# Fitting a minibinder to CpaE

How does a small protein grip a surface that is both oily and acidic? Hydrophobic side chains reward close packing, but carboxylates are costly to pull out of water unless they find new partners. This site on the pilus assembly protein CpaE from Agreia presents both to a 64-residue helical binder.

Target sequence: MITVELARSLRDAGLVWKPASGDRFSIDTPAFDPEALDAEVFTVSDMTIEAQHYPTGTILGFNGTTEWALDSVELNEALWLPREDQLREMLRGAFRSLVRLETSEDAAPEYRVDIVFRGAPSSHTAADPAEAYGRAVLTLVSASSAAL

Starting binder: SGIVLQQAKYLSLLVHNRAAGNPALIDRLMRQIHRFRREMQGMSEAEARRELAELTARIKEELQ

Computed backbone of the complex, before any changes:
């Protein structure tokens, strides 16, 4: 799973989240008290935490009881943590390869994602494939925003 | 207070996430959170924060 730091970078670069079942997120707001809730990762589902789309916006609603807004969070309070498969799909035709780099038996594995975007090749390495994919996605999202 | 209410909302989210697939547990824990929300209206800010912290600890223990 990608780091919260990379997820924030993706959001700030303009990655748009349309919540769907199986999506993972964390709470990321100044009002969040981490002592109360730890750094919990949540999953959108049709059973317990559901995206509810209204003309006024999208909320993450909780099944089971809905006396008031206590049973939902606003989309802007949540930080999408894209899965590895979602990040790979975002690369579309820019994707070239995922390579597990040779490391010593005692070292953590390293993975490299290679892309070509608008003729420019780049490589992105991390200990986790999702992080490597995410770094590659960040270059695409950042370049698209700058190109307008 | 608005901060206490926001933290109770996030505690509700924790219950739904960790107790997914156990509707009886969700229902029981959510009743405790709803009771706290009603009772906090008669508490000072400091009392409400303290009571929510204690409730959060008990609920986290039950979710383990």
């Amino acid at each position: 799973m990608i780091t919260v730091e990379l997820a924030r970078s993706l959001r700030d670069a303009g990655l748009v989240w349309k919540p769907a079942s199986g999506d993972r997120f964390s709470i990321d707001t100044p009002a969040f008290d981490p002592e109360a809730l730890d750094a919990e990762v949540f999953t959108v589902s049709d059973m317990t935490i559901e995206a509810q789309h209204y003309p006024t916006g999208t909320i993450l609603g909780f099944n089971g009881t809905t006396e008031w807004a206590l049973d939902s969070v606003e989309l802007n309070e949540a930080l999408w943590l894209p899965r590895e498969d979602q990040l790979r799909e975002m690369l579309r035709g820019a994707f070239r390869s995922l390579v597990r780099l040779e490391t010593s038996e005692d070292a953590a594995p390293e993975y490299r994602v290679d892309i070509v975007f608008r003729g420019a090749p780049s490589s992105h390495t991390a200990a986790d494939p999702a992080e490597a994919y995410g770094r590659a996605v960040l270059t695409l999202v950042s370049a698209s925003s700058a190109a307008l | 207070s608005g901060i206490v209410l926001q933290q109770a909302k996030y505690l509700s989210l924790l219950v739904h996430n960790r107790a997914a697939g156990n509707p009886a547990l969700i229902d029981r824990l959510m009743r405790q959170i709803h009771r706290f929300r009603r009772e906090m209206q008669g508490m000072s800010e400091a009392e409400a924060r303290r009571e929510l912290a204690e409730l959060t600890a008990r609920i986290k223990e039950e979710l383990q």

All structures here are predicted, and every outcome comes from comparing modelled interfaces, not from measurement. Each round edits the working design, the best binder so far.

## Arginine 37 to lysine

Arg37, on the binder's second helix, forms a salt bridge with target Glu67 and rests against target Leu70. Can lysine stand in?

The edit is predicted to be harmless but no real gain, so Arg37 stays. Retained charge may explain the tie, though the pose is too uncertain to tell.

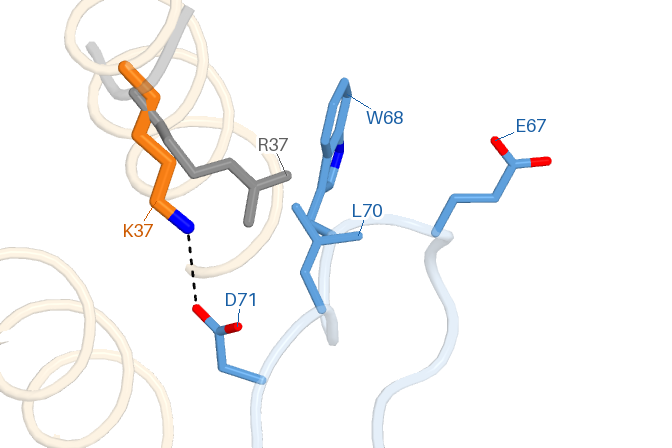
Arginine 37 to lysine, with the old side chain gray, the new one orange, and target residues including Glu67 and Leu70 blue. In every panel, a dashed line is a polar contact in that particular model; the description keeps to bonds found in a majority of the models.

## Lysine 9 to histidine, serine 12 to alanine

On the first helix, Lys9 pairs with target Glu77 and touches target Leu70 and Ser72, while Ser12 meets target Phe62. What happens with histidine and alanine?

The pair scores far above the start and becomes the working design. His9 trades the salt bridge for hydrogen bonds to the target backbone at Leu70 and Ser72, and Ala12 grazes target Asp71. Alanine may steady the helix, but this round cannot separate the edits.

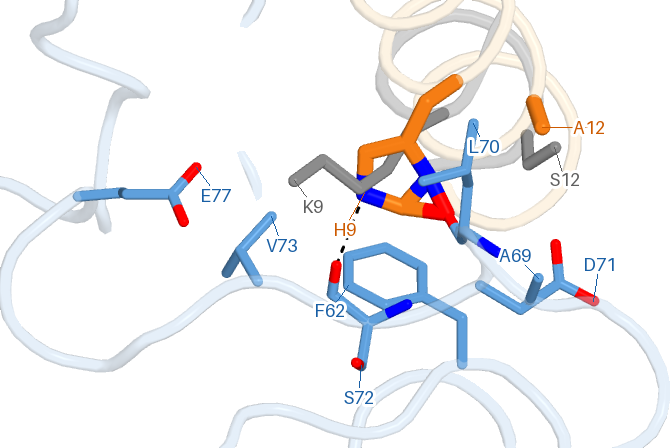
Lysine 9 to histidine and serine 12 to alanine, near target Phe62, Leu70 and Ser72.

## Glutamine 7 to leucine, leucine 14 to arginine

Along the same helix, Gln7 brushes target Ala31, and Leu14 lies against target Leu37 and Glu40. Do leucine and arginine suit these neighbors?

Together they are computed to be highly unfavorable and are dropped. No reliable pose emerges to explain why.

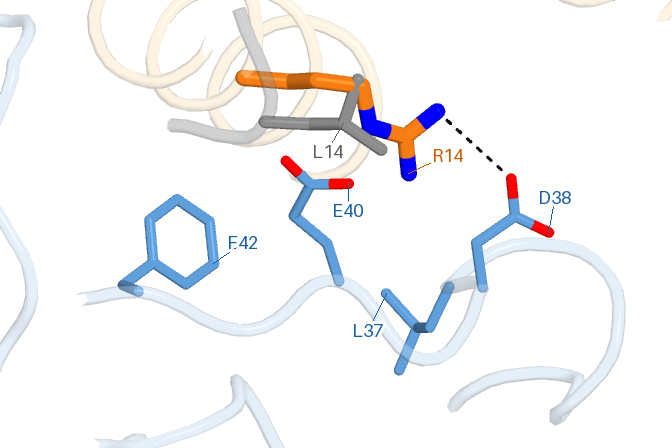
Leucine 14 to arginine, beside target Leu37, Asp38 and Glu40.

## Tyrosine 10 to phenylalanine, leucine 11 to isoleucine

Binder Tyr10 nestles among target Ile27, Ala31 and Phe32 and hydrogen-bonds to target Thr29 and Glu77; Leu11 skims target Leu37. How do their close relatives fare?

This variant is expected to be a much weaker binder and is set aside. Its placement is uncertain, but losing tyrosine's hydroxyl plausibly leaves polar groups unpartnered. Isoleucine may also contribute.

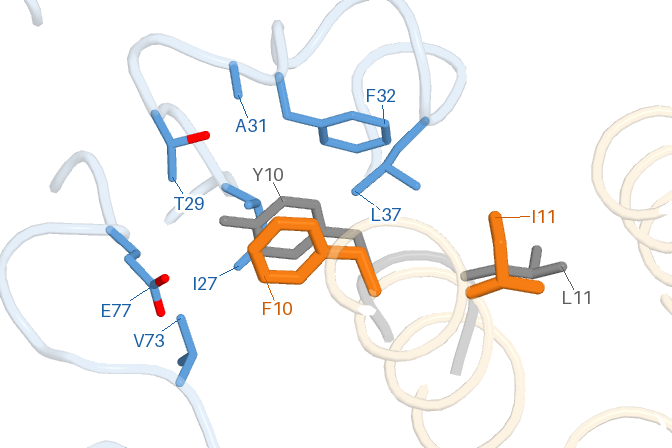
Tyrosine 10 to phenylalanine and leucine 11 to isoleucine, with target Thr29, Phe32, Leu37 and Glu77.

## Histidine 16 to tyrosine, asparagine 17 to serine

Late in the first helix, His16 touches target Phe62, while Asn17 hydrogen-bonds to the target's Glu40 and its backbone at Val41 and Thr43. What follows from enlarging one and shortening the other?

The result scores below the working design and is not kept. Tyr16 contacts target Phe62 and Asn63, but Ser17 retains only a contact with target Phe42. Serine is probably too short for asparagine's hydrogen bonds.

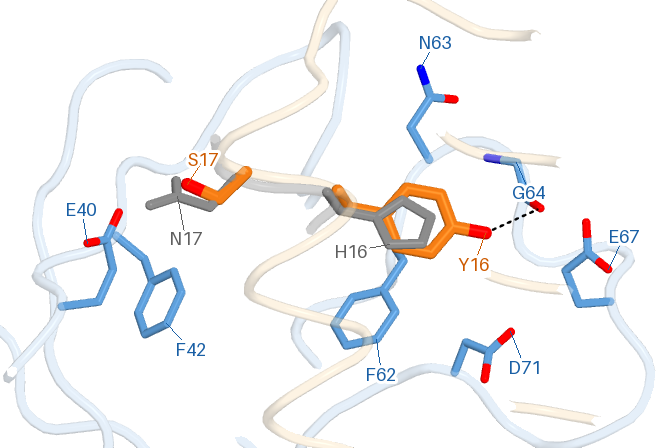
Histidine 16 to tyrosine and asparagine 17 to serine, near target Glu40, Phe42 and Phe62.

## Leucine 13 to phenylalanine, arginine 37 to histidine

Binder Leu13 sits among target Phe42, Phe62 and Val73, and Arg37 now only grazes target Trp68 and Leu70. Is there room for rings?

The combination is predicted to be very harmful and is discarded. Phenylalanine may crowd the hydrophobic pocket, though without a dependable pose neither edit can be singled out.

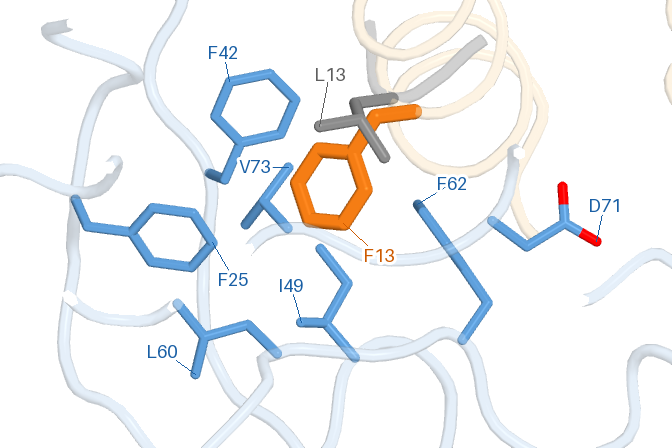
Leucine 13 to phenylalanine, among target Phe25, Phe42 and Phe62.

## Histidine 9 to lysine, arginine 37 to lysine

Binder His9 holds the target backbone at Leu70 and Ser72, while Arg37 remains lightly engaged. What if both become lysine?

This is computed to be highly favorable and gives the new working design. Lys9 regains its salt bridge to target Glu77, Lys37 forms one with target Glu67, and Ala12 settles against target Phe62. Only Ala12 distinguishes this design from the first round's variant, so alanine matters in this setting, perhaps by suiting the aromatic ring better than serine does.

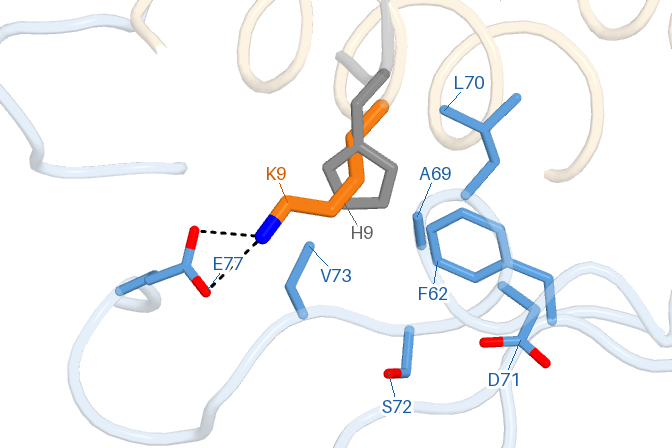
Histidine 9 to lysine, with target Leu70, Val73 and Glu77.

## Histidine 16 to valine, lysine 60 to methionine

Binder His16 meets the target's Phe62 and Asn63 backbone. On the third helix, Lys60 bonds to the target's Ala36 backbone and pairs with its Asp38. Can nonpolar side chains serve instead?

They score far below the working design, which stands. Val16 touches target Thr48, and Met60 lies against target Asp38 without balancing its charge. The lost polar bonds are a likely cost.

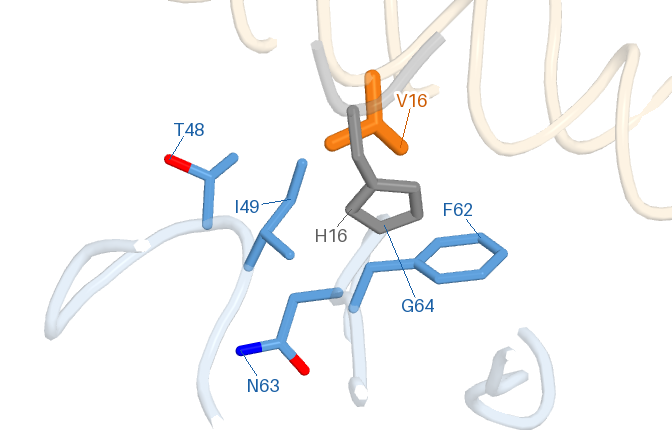
Histidine 16 to valine, near target Thr48, Phe62 and Asn63.

## Alanine 12 to proline, methionine 30 to leucine

Binder Ala12 rests on target Phe62, and Met30, on the second helix, just reaches target Thr65. What do proline and leucine do here?

A much weaker binder is expected, so neither is retained. The pose shifts, Pro12 only skims target Asp71, and Leu30 finds no lasting contact. Proline, lacking a backbone amide hydrogen, may distort the first helix.

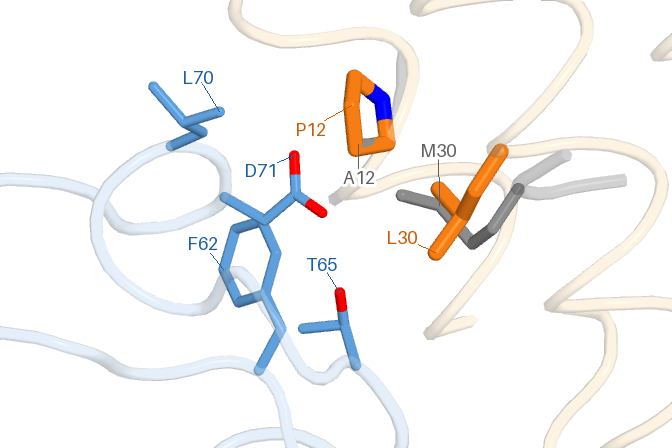
Alanine 12 to proline and methionine 30 to leucine, with target Phe62, Thr65 and Asp71.

## Lysine 9 to tyrosine

Binder Lys9 runs past target Phe62, Leu70 and Val73 to pair with target Glu77. Would an aromatic ring fit there?

Tyrosine is predicted to be very harmful and is rejected. The binder has no trustworthy placement, leaving added bulk and lost charge as possible causes.

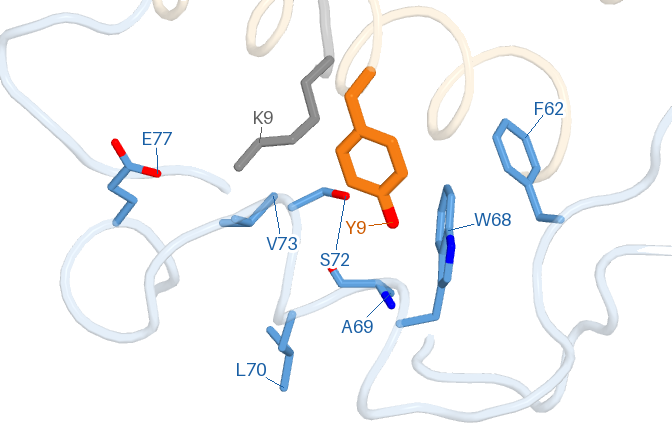
Lysine 9 to tyrosine, near target Phe62, Leu70 and Glu77.

## Lysine 9 to valine

With Lys9 still bridging to target Glu77, what about a small, uncharged valine?

It scores about level with the working design, so lysine stays. Val9 keeps the contact with target Leu70, while binder Gln6 picks up a hydrogen bond to target Glu77. The charge thus seems replaceable, suggesting that tyrosine's trouble is size or shape.

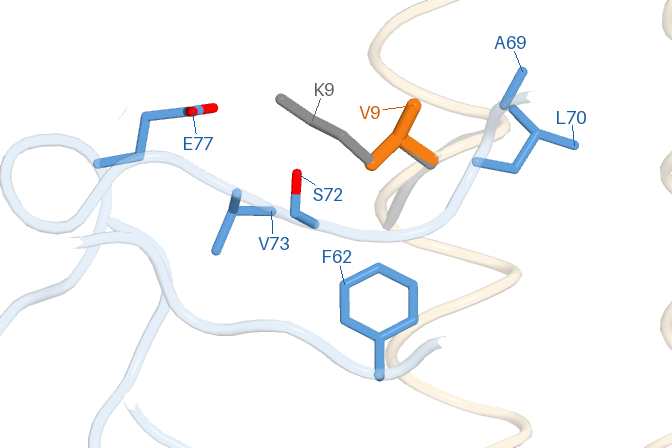
Lysine 9 to valine, beside target Leu70, Val73 and Glu77.

## Lysine 37 to glycine, lysine 60 to alanine

These binder lysines form salt bridges with target Glu67 and Asp38, respectively. What comes of trimming both?

The change is computed to be strongly unfavorable, and both lysines remain. No clear pose results. Losing the two bridges is a plausible cause, and glycine may also loosen the second helix.

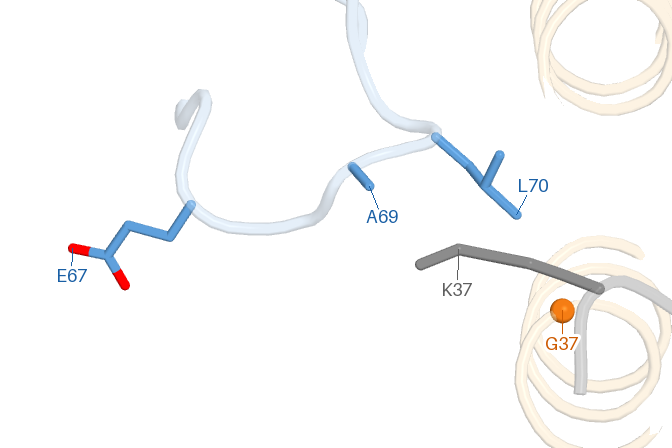
Lysine 37 to glycine, near target Glu67 and Leu70.

## Leucine 13 to valine

Binder Leu13 now contacts target Ile27, Phe42, Ile49 and Phe62. Does a shorter hydrophobic residue do the same job?

Valine scores far below leucine and is not adopted. Although the pose is unresolved, this lone edit shows that the position is sensitive. Valine probably underfills the pocket, and it favors helices less.

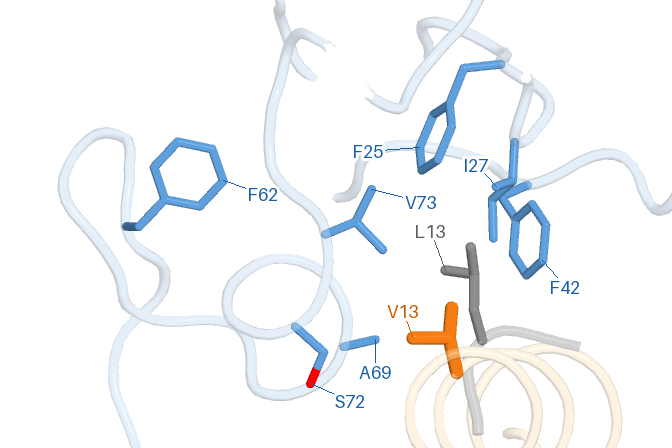
Leucine 13 to valine, among target Ile27, Phe42 and Phe62.

## Alanine 12 to leucine, leucine 13 to threonine

Binder Ala12 and Leu13 both touch target Phe62. Can the bulk move one position earlier, with threonine in the pocket?

The variant is expected to be a far weaker binder and is dropped. Leu12 meets target Asp71, while Thr13 contacts target Ile27, Phe42, Phe62 and Val73. Both look mismatched, with a greasy group beside a charge and a hydroxyl among hydrocarbons.

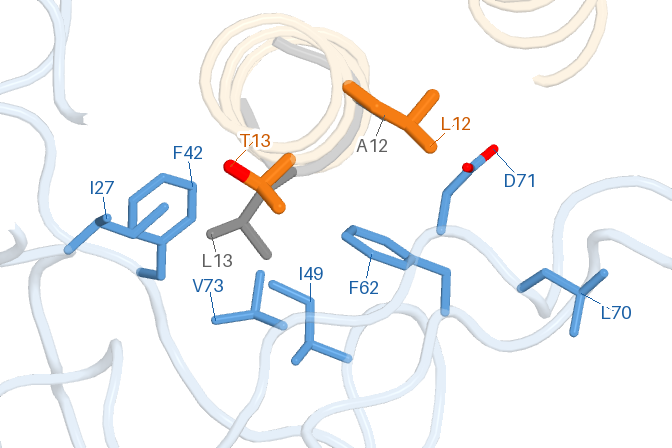
Alanine 12 to leucine and leucine 13 to threonine, with target Phe42, Phe62 and Asp71.

## Tyrosine 10 to histidine, leucine 13 to glycine

Binder Tyr10 bonds to target Thr29 and Glu77 and shares target Ile27 with Leu13. How do histidine and glycine compare?

They are predicted to be severely harmful, and the working design is unchanged. The contacts cannot be read reliably, but shrinking both residues presumably strips away central packing.

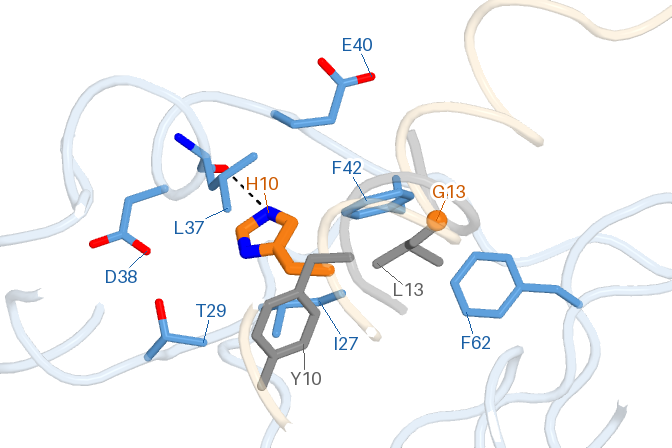
Tyrosine 10 to histidine and leucine 13 to glycine, near target Ile27, Thr29 and Phe42.

## Histidine 34 to arginine

His34, on the second helix, leans against target Glu67. What does a longer, charged side chain bring?

Arginine is predicted to be helpful and is kept. Arg34 still touches target Glu67, while binder His16 gains a contact with target Thr65, and binder Ile33 with target Leu70. Positive charge may suit this acidic loop, though Arg34 shows no salt bridge.

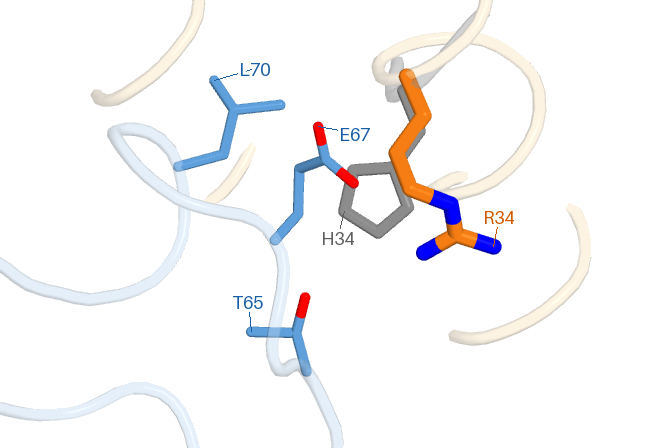
Histidine 34 to arginine, with target Thr65, Glu67 and Leu70.

## What the predictions favor

The best design carries serine 12 to alanine, histidine 34 to arginine and arginine 37 to lysine. It scores far above the start, with a confidently modelled interface.

Final binder: SGIVLQQAKYLALLVHNRAAGNPALIDRLMRQIRRFKREMQGMSEAEARRELAELTARIKEELQ

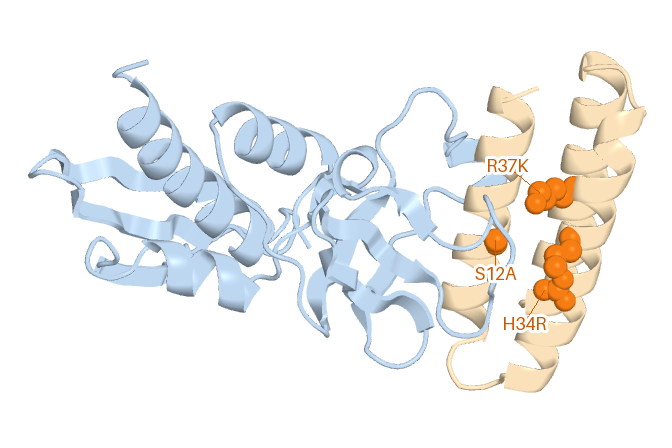
The final complex, with the target pale blue, the binder pale orange and side chains that differ from the start as orange spheres.

The predictions favor a first helix that places leucine at 13 in the target's phenylalanine-rich pocket, with a small alanine at 12. Binder Tyr10 combines packing with hydrogen bonds, His16 covers target Phe62, and Asn17 reaches the target backbone, although support for these and for Leu14 comes from paired edits. Position 9 accepts lysine or valine.

Around that center, they favor positive side chains: binder Arg34 and Lys37 near target Glu67, and Lys60 near target Asp38. They disfavor resizing Leu13, tyrosine at 9, and combinations that put proline in the first helix or remove the partners of the target's acidic rim.